# Side-chain edits in a minibinder for ribosomal protein uS11

The target was bacterial uS11, a protein of the small ribosomal subunit. The site was a face of β-strands, bordered by loops and short helical segments.

Target sequence: MAKKRKKKLSSPEGISHIHASANNTIVTLTNTGGDAITWSSSGSIGYKGSKKSTPYAAGIAAETAAKVAIDLGLKKVIVKVNGTGSGKDTAIRSLHAAGLEISEIHDVTPIPHNGCRPPKKPR

Starting binder, 66 residues: SPELMILEKKIEIFFRGEAKKQYLMLKEIQQSPEFLRMKAMPDKSANERDMIEFIQLLYQIHKENQ

The predicted pose of the binder on its target:
Amino acid sequence: MAKKRKKKLSSPEGISHIHASANNTIVTLTNTGGDAITWSSSGSIGYKGSKKSTPYAAGIAAETAAKVAIDLGLKKVIVKVNGTGSGKDTAIRSLHAAGLEISEIHDVTPIPHNGCRPPKKPR
Amino acid sequence: SPELMILEKKIEIFFRGEAKKQYLMLKEIQQSPEFLRMKAMPDKSANERDMIEFIQLLYQIHKENQ
């Protein structure tokens, strides 16, 4: 049977996944069960080249995704930030400005810094 | 590009699905000829790069929830 429409939210709670790379900021909103609700990126809203990686573009991407999710019933998110790109703080602020309540903010970036890298070469 | 248009349509369908189907769809999308051809392109546009990165991020998110 063909799929109809996007799933409806069973809870007003979800998770905002912000991936801020050097080239792009991607915002994906999911429910607590991991279902992707909506997404936006600096590129999908029309920014190209070096402008894609700016904090300004990241903010607009986050706002765009948040507005769609709010229309679907999302109200409160835990923010998980991945990456070292410049847009992560602006994206977080834009989620809140769009109307989402942010309960927790977690930096889940897996990248070790050179200064934090083990000097013993663990392999 | 025709690969990008096909992937954009698949992403629209992806957001209509349940979590279990979303994981399977992401696995299928990453094995599709359009995705593999687009990954192999030497001169990808910004939108093509964004789509590849987005699909890989979605897969990682769903993998963590398995």

All structures and outcomes here came from a structural model and remain plausible but untested predictions.

At the start, the binder's fourth helix lay across target H17, H19, I26, T28 and W39, with binder D50 forming a salt bridge to target K52. The first and second helices met the target stretch from D35 to W39. Each mutant was made from, and compared with, the best design so far, called the template. Edited positions always refer to the binder.

## The strand face and the loop around target G34

The first mutant combined F to Y at position 15, G to W at position 17 and F to L at position 54. In predicted binding, it was a step backward from the template. Binder F15 had rested on target A36 through W39, the backbone of loop residue G17 had hydrogen-bonded to target K7, and binder F54 had covered target I26 and W39. The mutant could not be placed reliably, and no single edit could be blamed.

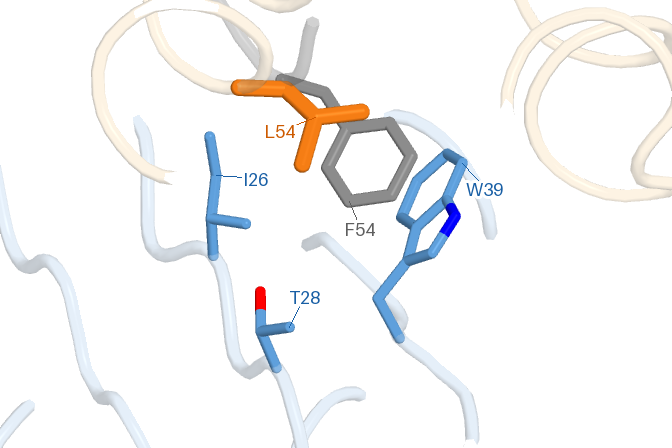
F to L at position 54 near target I26, T28 and W39, with the old side chain gray, the new one orange and target residues blue. Each close-up shows one of several predicted models, with close polar atoms joined by dashes; a bond that most other predictions lack is treated as absent in the text.

With H to L at position 62, in the fourth helix, interaction with the target was predicted to be favoured. Histidine had grazed target G34, D35 and A36, and leucine grazed only G34 and A36. Hydrogen bonds to target K7, D35 and N24 disappeared elsewhere, so the contacts did not explain the gain. This mutant became the template.

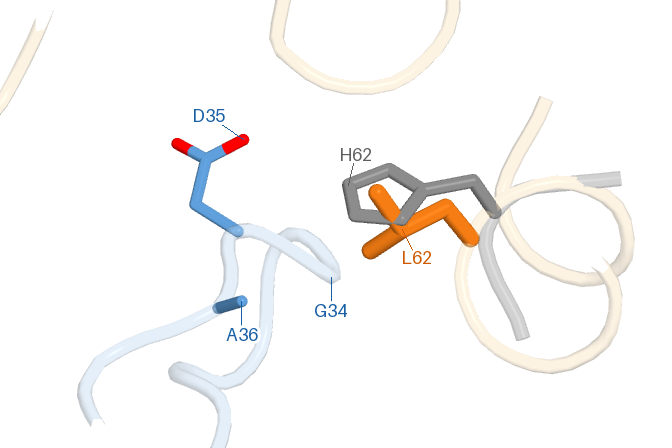
H to L at position 62, beside target G34, D35 and A36.

What N to T at position 65 did, basically, was leave computed binding as it was. Both small polar side chains sat against target G34 from the end of the fourth helix, which suggested that either could serve there. The template kept N65.

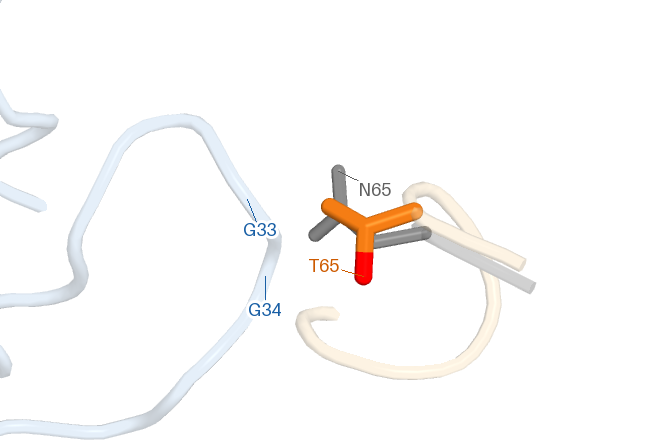
N to T at position 65, beside target G33 and G34.

I to V at position 61 gave what was predicted to be a poorer binder than the template. From the fourth helix, isoleucine had reached both H17 and T28 on the target's strands. Valine, one carbon smaller, kept only H17 and probably covered this face less well. I61 stayed.

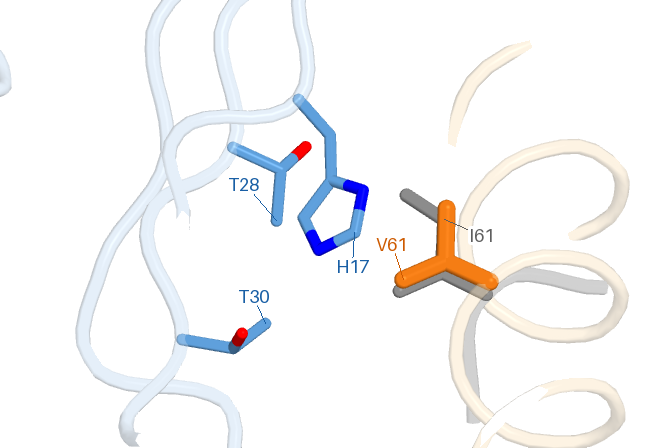
I to V at position 61, facing target H17, T28 and T30.

The form with L to T at position 58 was modelled as gripping the target far more tightly. Both residues only skimmed target T28 and A36, but the surroundings shifted. Binder A19 regained its backbone hydrogen bond to target D35, and binder D50 bonded to target N24 and S41, while some packing on target I26 and T28 was lost. The smaller side chain may have let the fourth helix settle in a way that suited these polar contacts. T58 was carried forward.

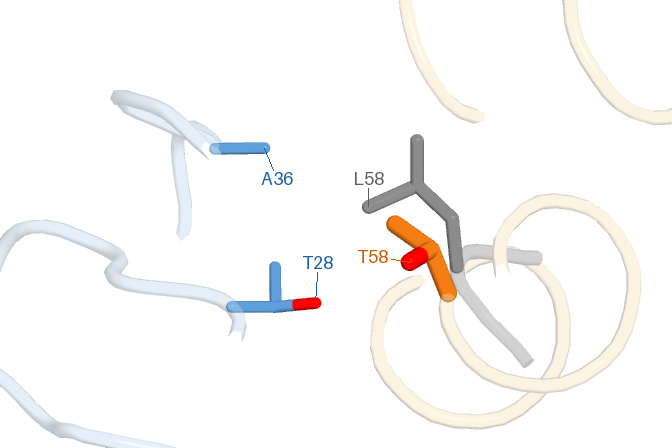
L to T at position 58, near target T28 and A36.

## The binder's first loop and the surface around target W39

The next mutant carried E to R at position 18, A to D at position 19 and F to R at position 54. In terms of predicted binding, it fell far behind the template. Binder E18 had brushed target K7 and D35, binder A19 had sat against that same aspartate, and binder F54 had leaned on target W39. No dependable bound arrangement emerged. An acid beside target D35 or a charge in place of the aromatic ring could each have been costly, but the effects were not separated.

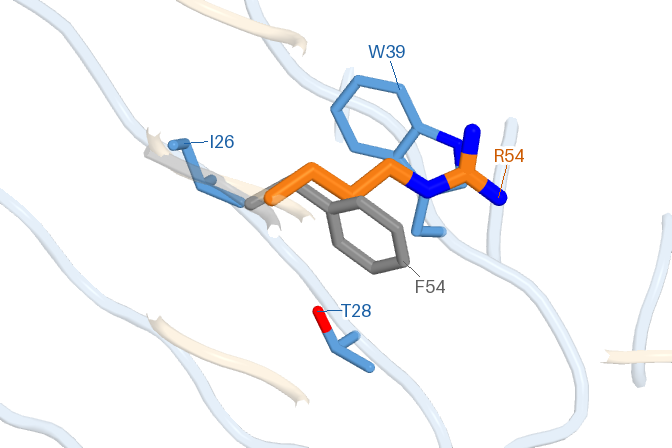
F to R at position 54, overlaid on the template's pose with target I26, T28 and W39.

Under E to K at position 18 alone, the interaction was expected to be disfavoured. Although lysine might in principle pair with target D35, it found no lasting partner. Neighbouring binder A19 lost both its hydrogen bond and its packing with that aspartate, and a new contact between binder N65 and target G34 apparently did not compensate. The template was unchanged.

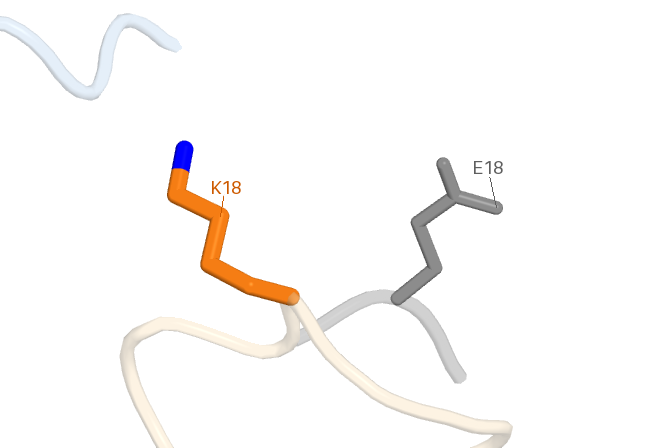
E to K at position 18, with the old binder overlaid on the new pose.

Taken together, E to K at position 18, N to Y at position 47 and L to H at position 62 boosted predicted binding. Early in the fourth helix, N47 had scarcely reached target G43 and S44, whereas tyrosine lay against target W39 and S44. The restored binder H62 hydrogen-bonded to the backbone of target G34, and binder K18 only brushed target D35. The added aromatic packing was a plausible contributor, though this mutant alone could not assign credit. All three edits entered the template.

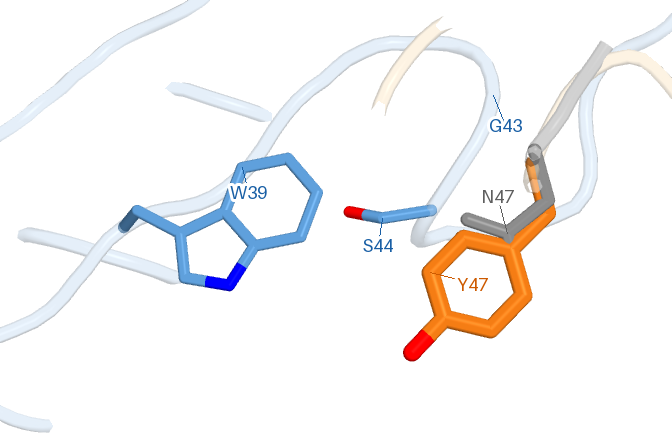
N to Y at position 47, near target W39, G43 and S44.

The reversal, Y to N at position 47, yielded a far poorer binder in the prediction. Without the ring that had covered target W39 and S44, the binder had no well-defined placement. This single edit showed how much the template depended on tyrosine, probably because asparagine was too short and polar to cover the tryptophan. Y47 was retained.

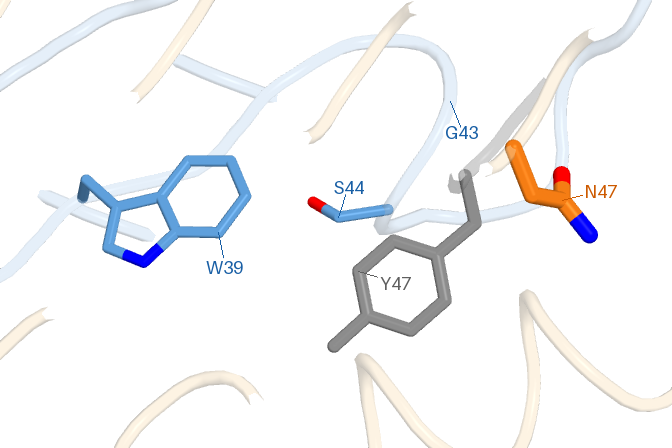
Y to N at position 47, near target W39, G43 and S44.

The form with F to Y at position 54 was predicted to hold the target far less tightly. Phenylalanine had rested against target W39, and the mutant's contacts were too uncertain to read. Tyrosine adds only a hydroxyl, so this spot may have lacked either the room or a hydrogen-bonding partner for it. F54 stayed.

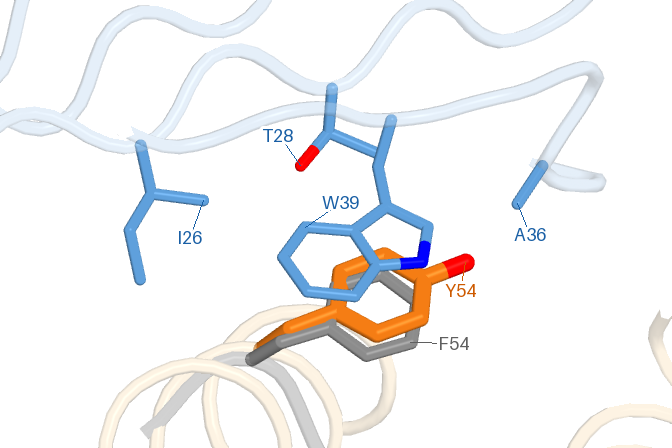
F to Y at position 54, among target I26, T28, A36 and W39.

Another mutant joined F to Y at position 15, Y to Q at position 47 and L to Y at position 57. For computed binding, this was a large step backward. Binder Y15 kept the packing on target A36 through W39, added target R5, and moved its backbone hydrogen bond from target K8 to K7. Binder Y57 spread from target H19 to H17 and N82 as well, but Q47 made no persistent contact. Losing the ring at position 47 fitted the earlier reversal, although the two new tyrosines could also have contributed.

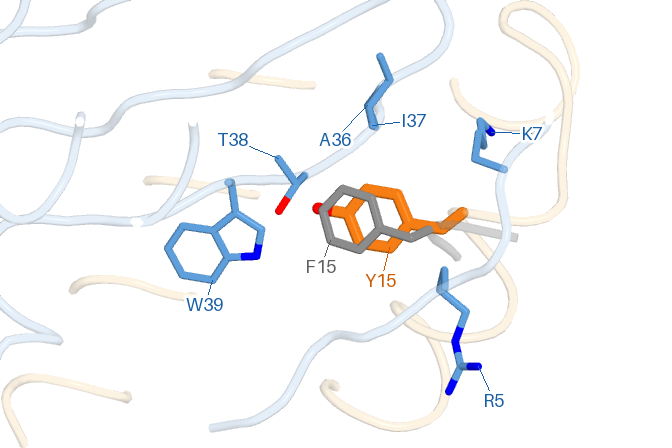
F to Y at position 15, with target R5, K7 and A36 through W39.

## The polar patch at target N24, S41 and K52

With D to N at position 50, M to Q at position 51 and L to V at position 57, the modelled interaction was strongly disfavoured. Binder N50 still hydrogen-bonded to target N24 and S41, but lacked aspartate's salt bridge to target K52 and its bond to the backbone of target G43. Binder Q51 and V57 kept their respective target partners, W39 and H19. Nearby, binder A46 left target K52 and binder Y47 left target W39. The missing charge was a reasonable suspect, though it was not tested alone.

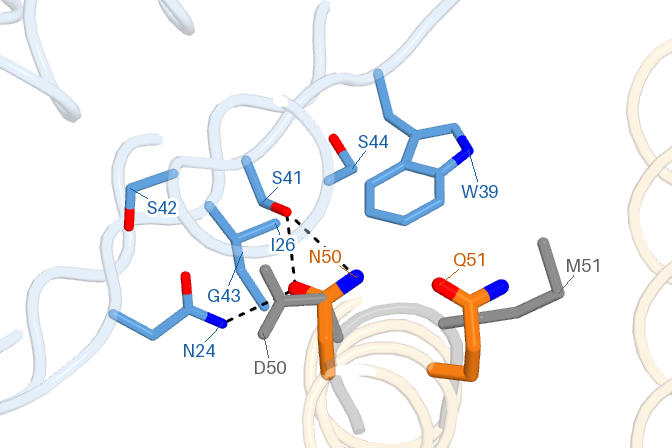
D to N at position 50 and M to Q at position 51, near target N24, W39, S41 and G43.

## The target stretch from G34 to W39

What I to H at position 11 did was sharply reduce predicted binding. This first-helix isoleucine had only glanced off target W39, and histidine held no stable contact. Binder A19 came away from target G34 and D35, while binder F54 and H62 picked up packing. The nonpolar side chain may have helped to position this part of the binder, a role that its faint target contact would not reveal.

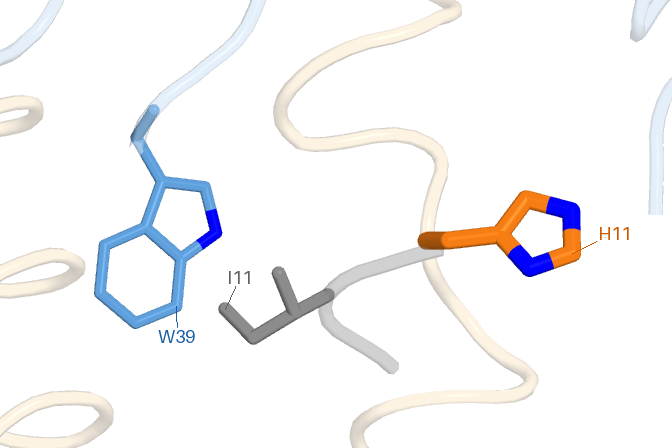
I to H at position 11, near target W39.

K to Y at position 18 produced a binder expected to be much weaker than the template. Lysine's light touch on target D35 vanished, and tyrosine found nothing steady in its place. Binder F14 lost target A36, and binder A19 lost its packing on target G34 and its bond to D35, although binder F54 gained target T28. The bulky ring seemed to disturb how the loop and its neighbours sat.

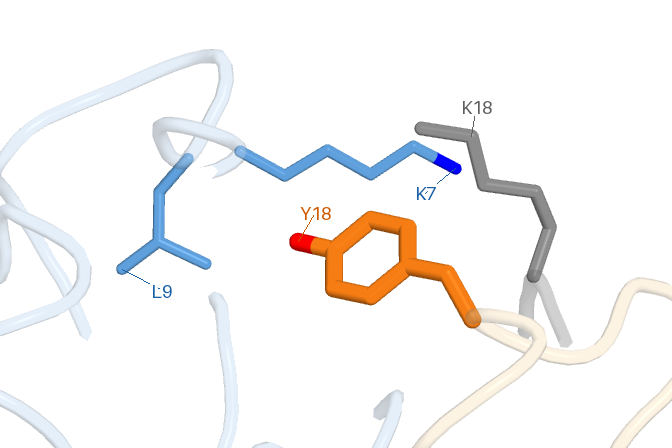
K to Y at position 18, with the old binder overlaid on the new pose near target K7 and L9.

The form with Q to M at position 22, in the second helix, had a far looser computed grip. Methionine lay against target D35 and A36 as glutamine had, but could not donate the hydrogen bond to the A36 backbone. Binder A19 also slipped off target G34, which binder H62 now leaned on. Since the two side chains are similar in size, the amide was probably what mattered.

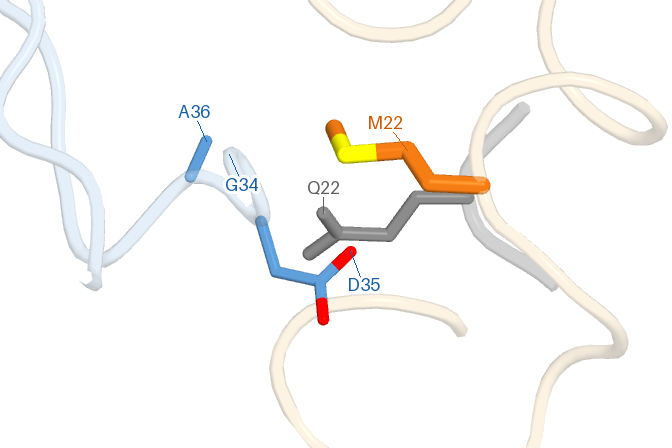
Q to M at position 22, beside target G34, D35 and A36.

## The fourth and first helices on the target's strands

The next edits were D to V at position 50, M to Y at position 51 and I to N at position 61. In predicted binding, they were a major setback relative to the template. Valine could not reproduce aspartate's bonds to target N24, S41, G43 and K52. Tyrosine put a rigid ring where flexible methionine had met target W39, and asparagine replaced a nonpolar contact with target H17. The complex was too uncertain to show which mattered most.

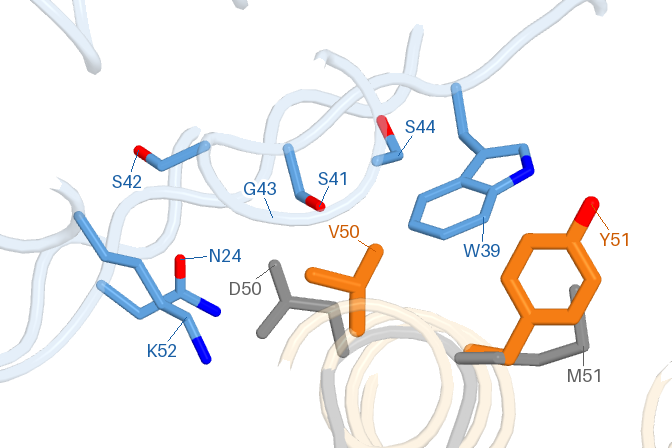
D to V at position 50 and M to Y at position 51, overlaid on the template's pose with target N24, W39, S41 and K52.

Under F to D at position 15, interaction with the target was predicted to be heavily disfavoured. Phenylalanine had spanned target A36, I37, T38 and W39 and made a backbone hydrogen bond to target K8. Aspartate gave all of this up for a salt bridge with target R5. Binder F14 and A19 also lost contacts, while F54 and I61 gained some. An ion pair with the target's N-terminal stretch appeared to be a poor exchange for broad nonpolar packing.

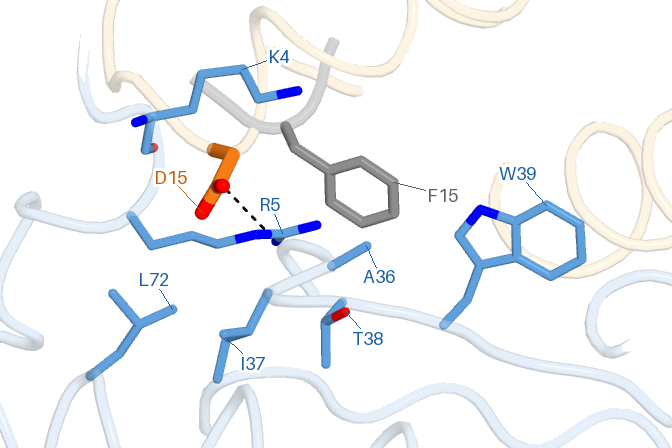
F to D at position 15, with target R5 and A36 through W39.

What D to W at position 50, E to F at position 53 and F to V at position 54 did together was greatly reduce expected binding. Both binder acids had hydrogen-bonded to target N24, and D50 had also paired with target K52. The edits set large, greasy rings against that polar patch and shrank the residue meeting target W39. No trustworthy placement resulted, so the individual effects remained unknown.

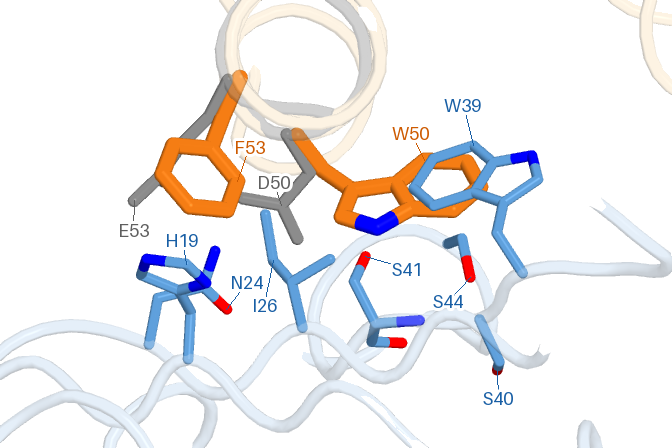
D to W at position 50 and E to F at position 53, overlaid on the template's pose with target H19, N24, I26 and S41.

## The whole interface

The best design overall differed from the start by E to K at position 18, N to Y at position 47 and L to T at position 58, with position 62 back at histidine. It was predicted to bind far better than the start, and its interface was modelled with confidence.

Final binder: SPELMILEKKIEIFFRGKAKKQYLMLKEIQQSPEFLRMKAMPDKSAYERDMIEFIQLTYQIHKENQ

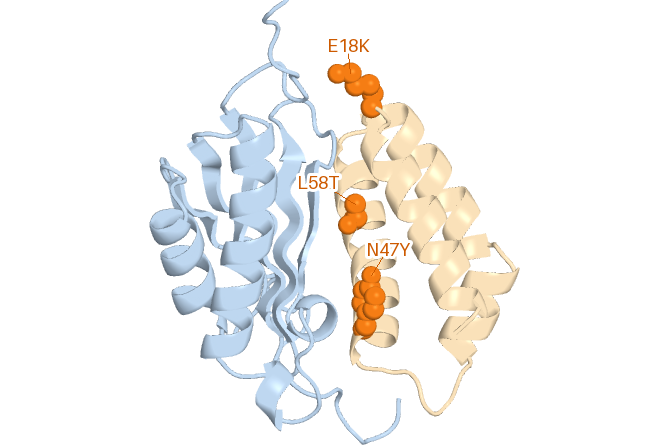
The final complex, with the target pale blue, the binder pale orange and the side chains that differ from the start as orange spheres.

The predictions favoured surrounding target W39 with aromatic and nonpolar binder side chains: F15, Y47, M51 and F54, with I11 close by. Beside this cluster, they favoured acids at positions 50 and 53 for the polar patch of target N24, S41 and K52, although those acids were only changed in combinations. Further along the fourth helix, binder L57 covered target H19, threonine was preferred to leucine at position 58, and isoleucine to valine at position 61.

The target loop from G34 to A36 was best served by hydrogen bonds, from the binder's A19 backbone, Q22 amide and H62. Positions 18 and 62 called for caution, since lysine and histidine each fared worse in single comparisons and were carried forward only alongside Y47. Position 65 accepted either asparagine or threonine.

The changes to avoid, by these predictions, were an acid at position 15, histidine at 11, tyrosine at 18 or 54, and loss of the amide at 22 or the ring at 47.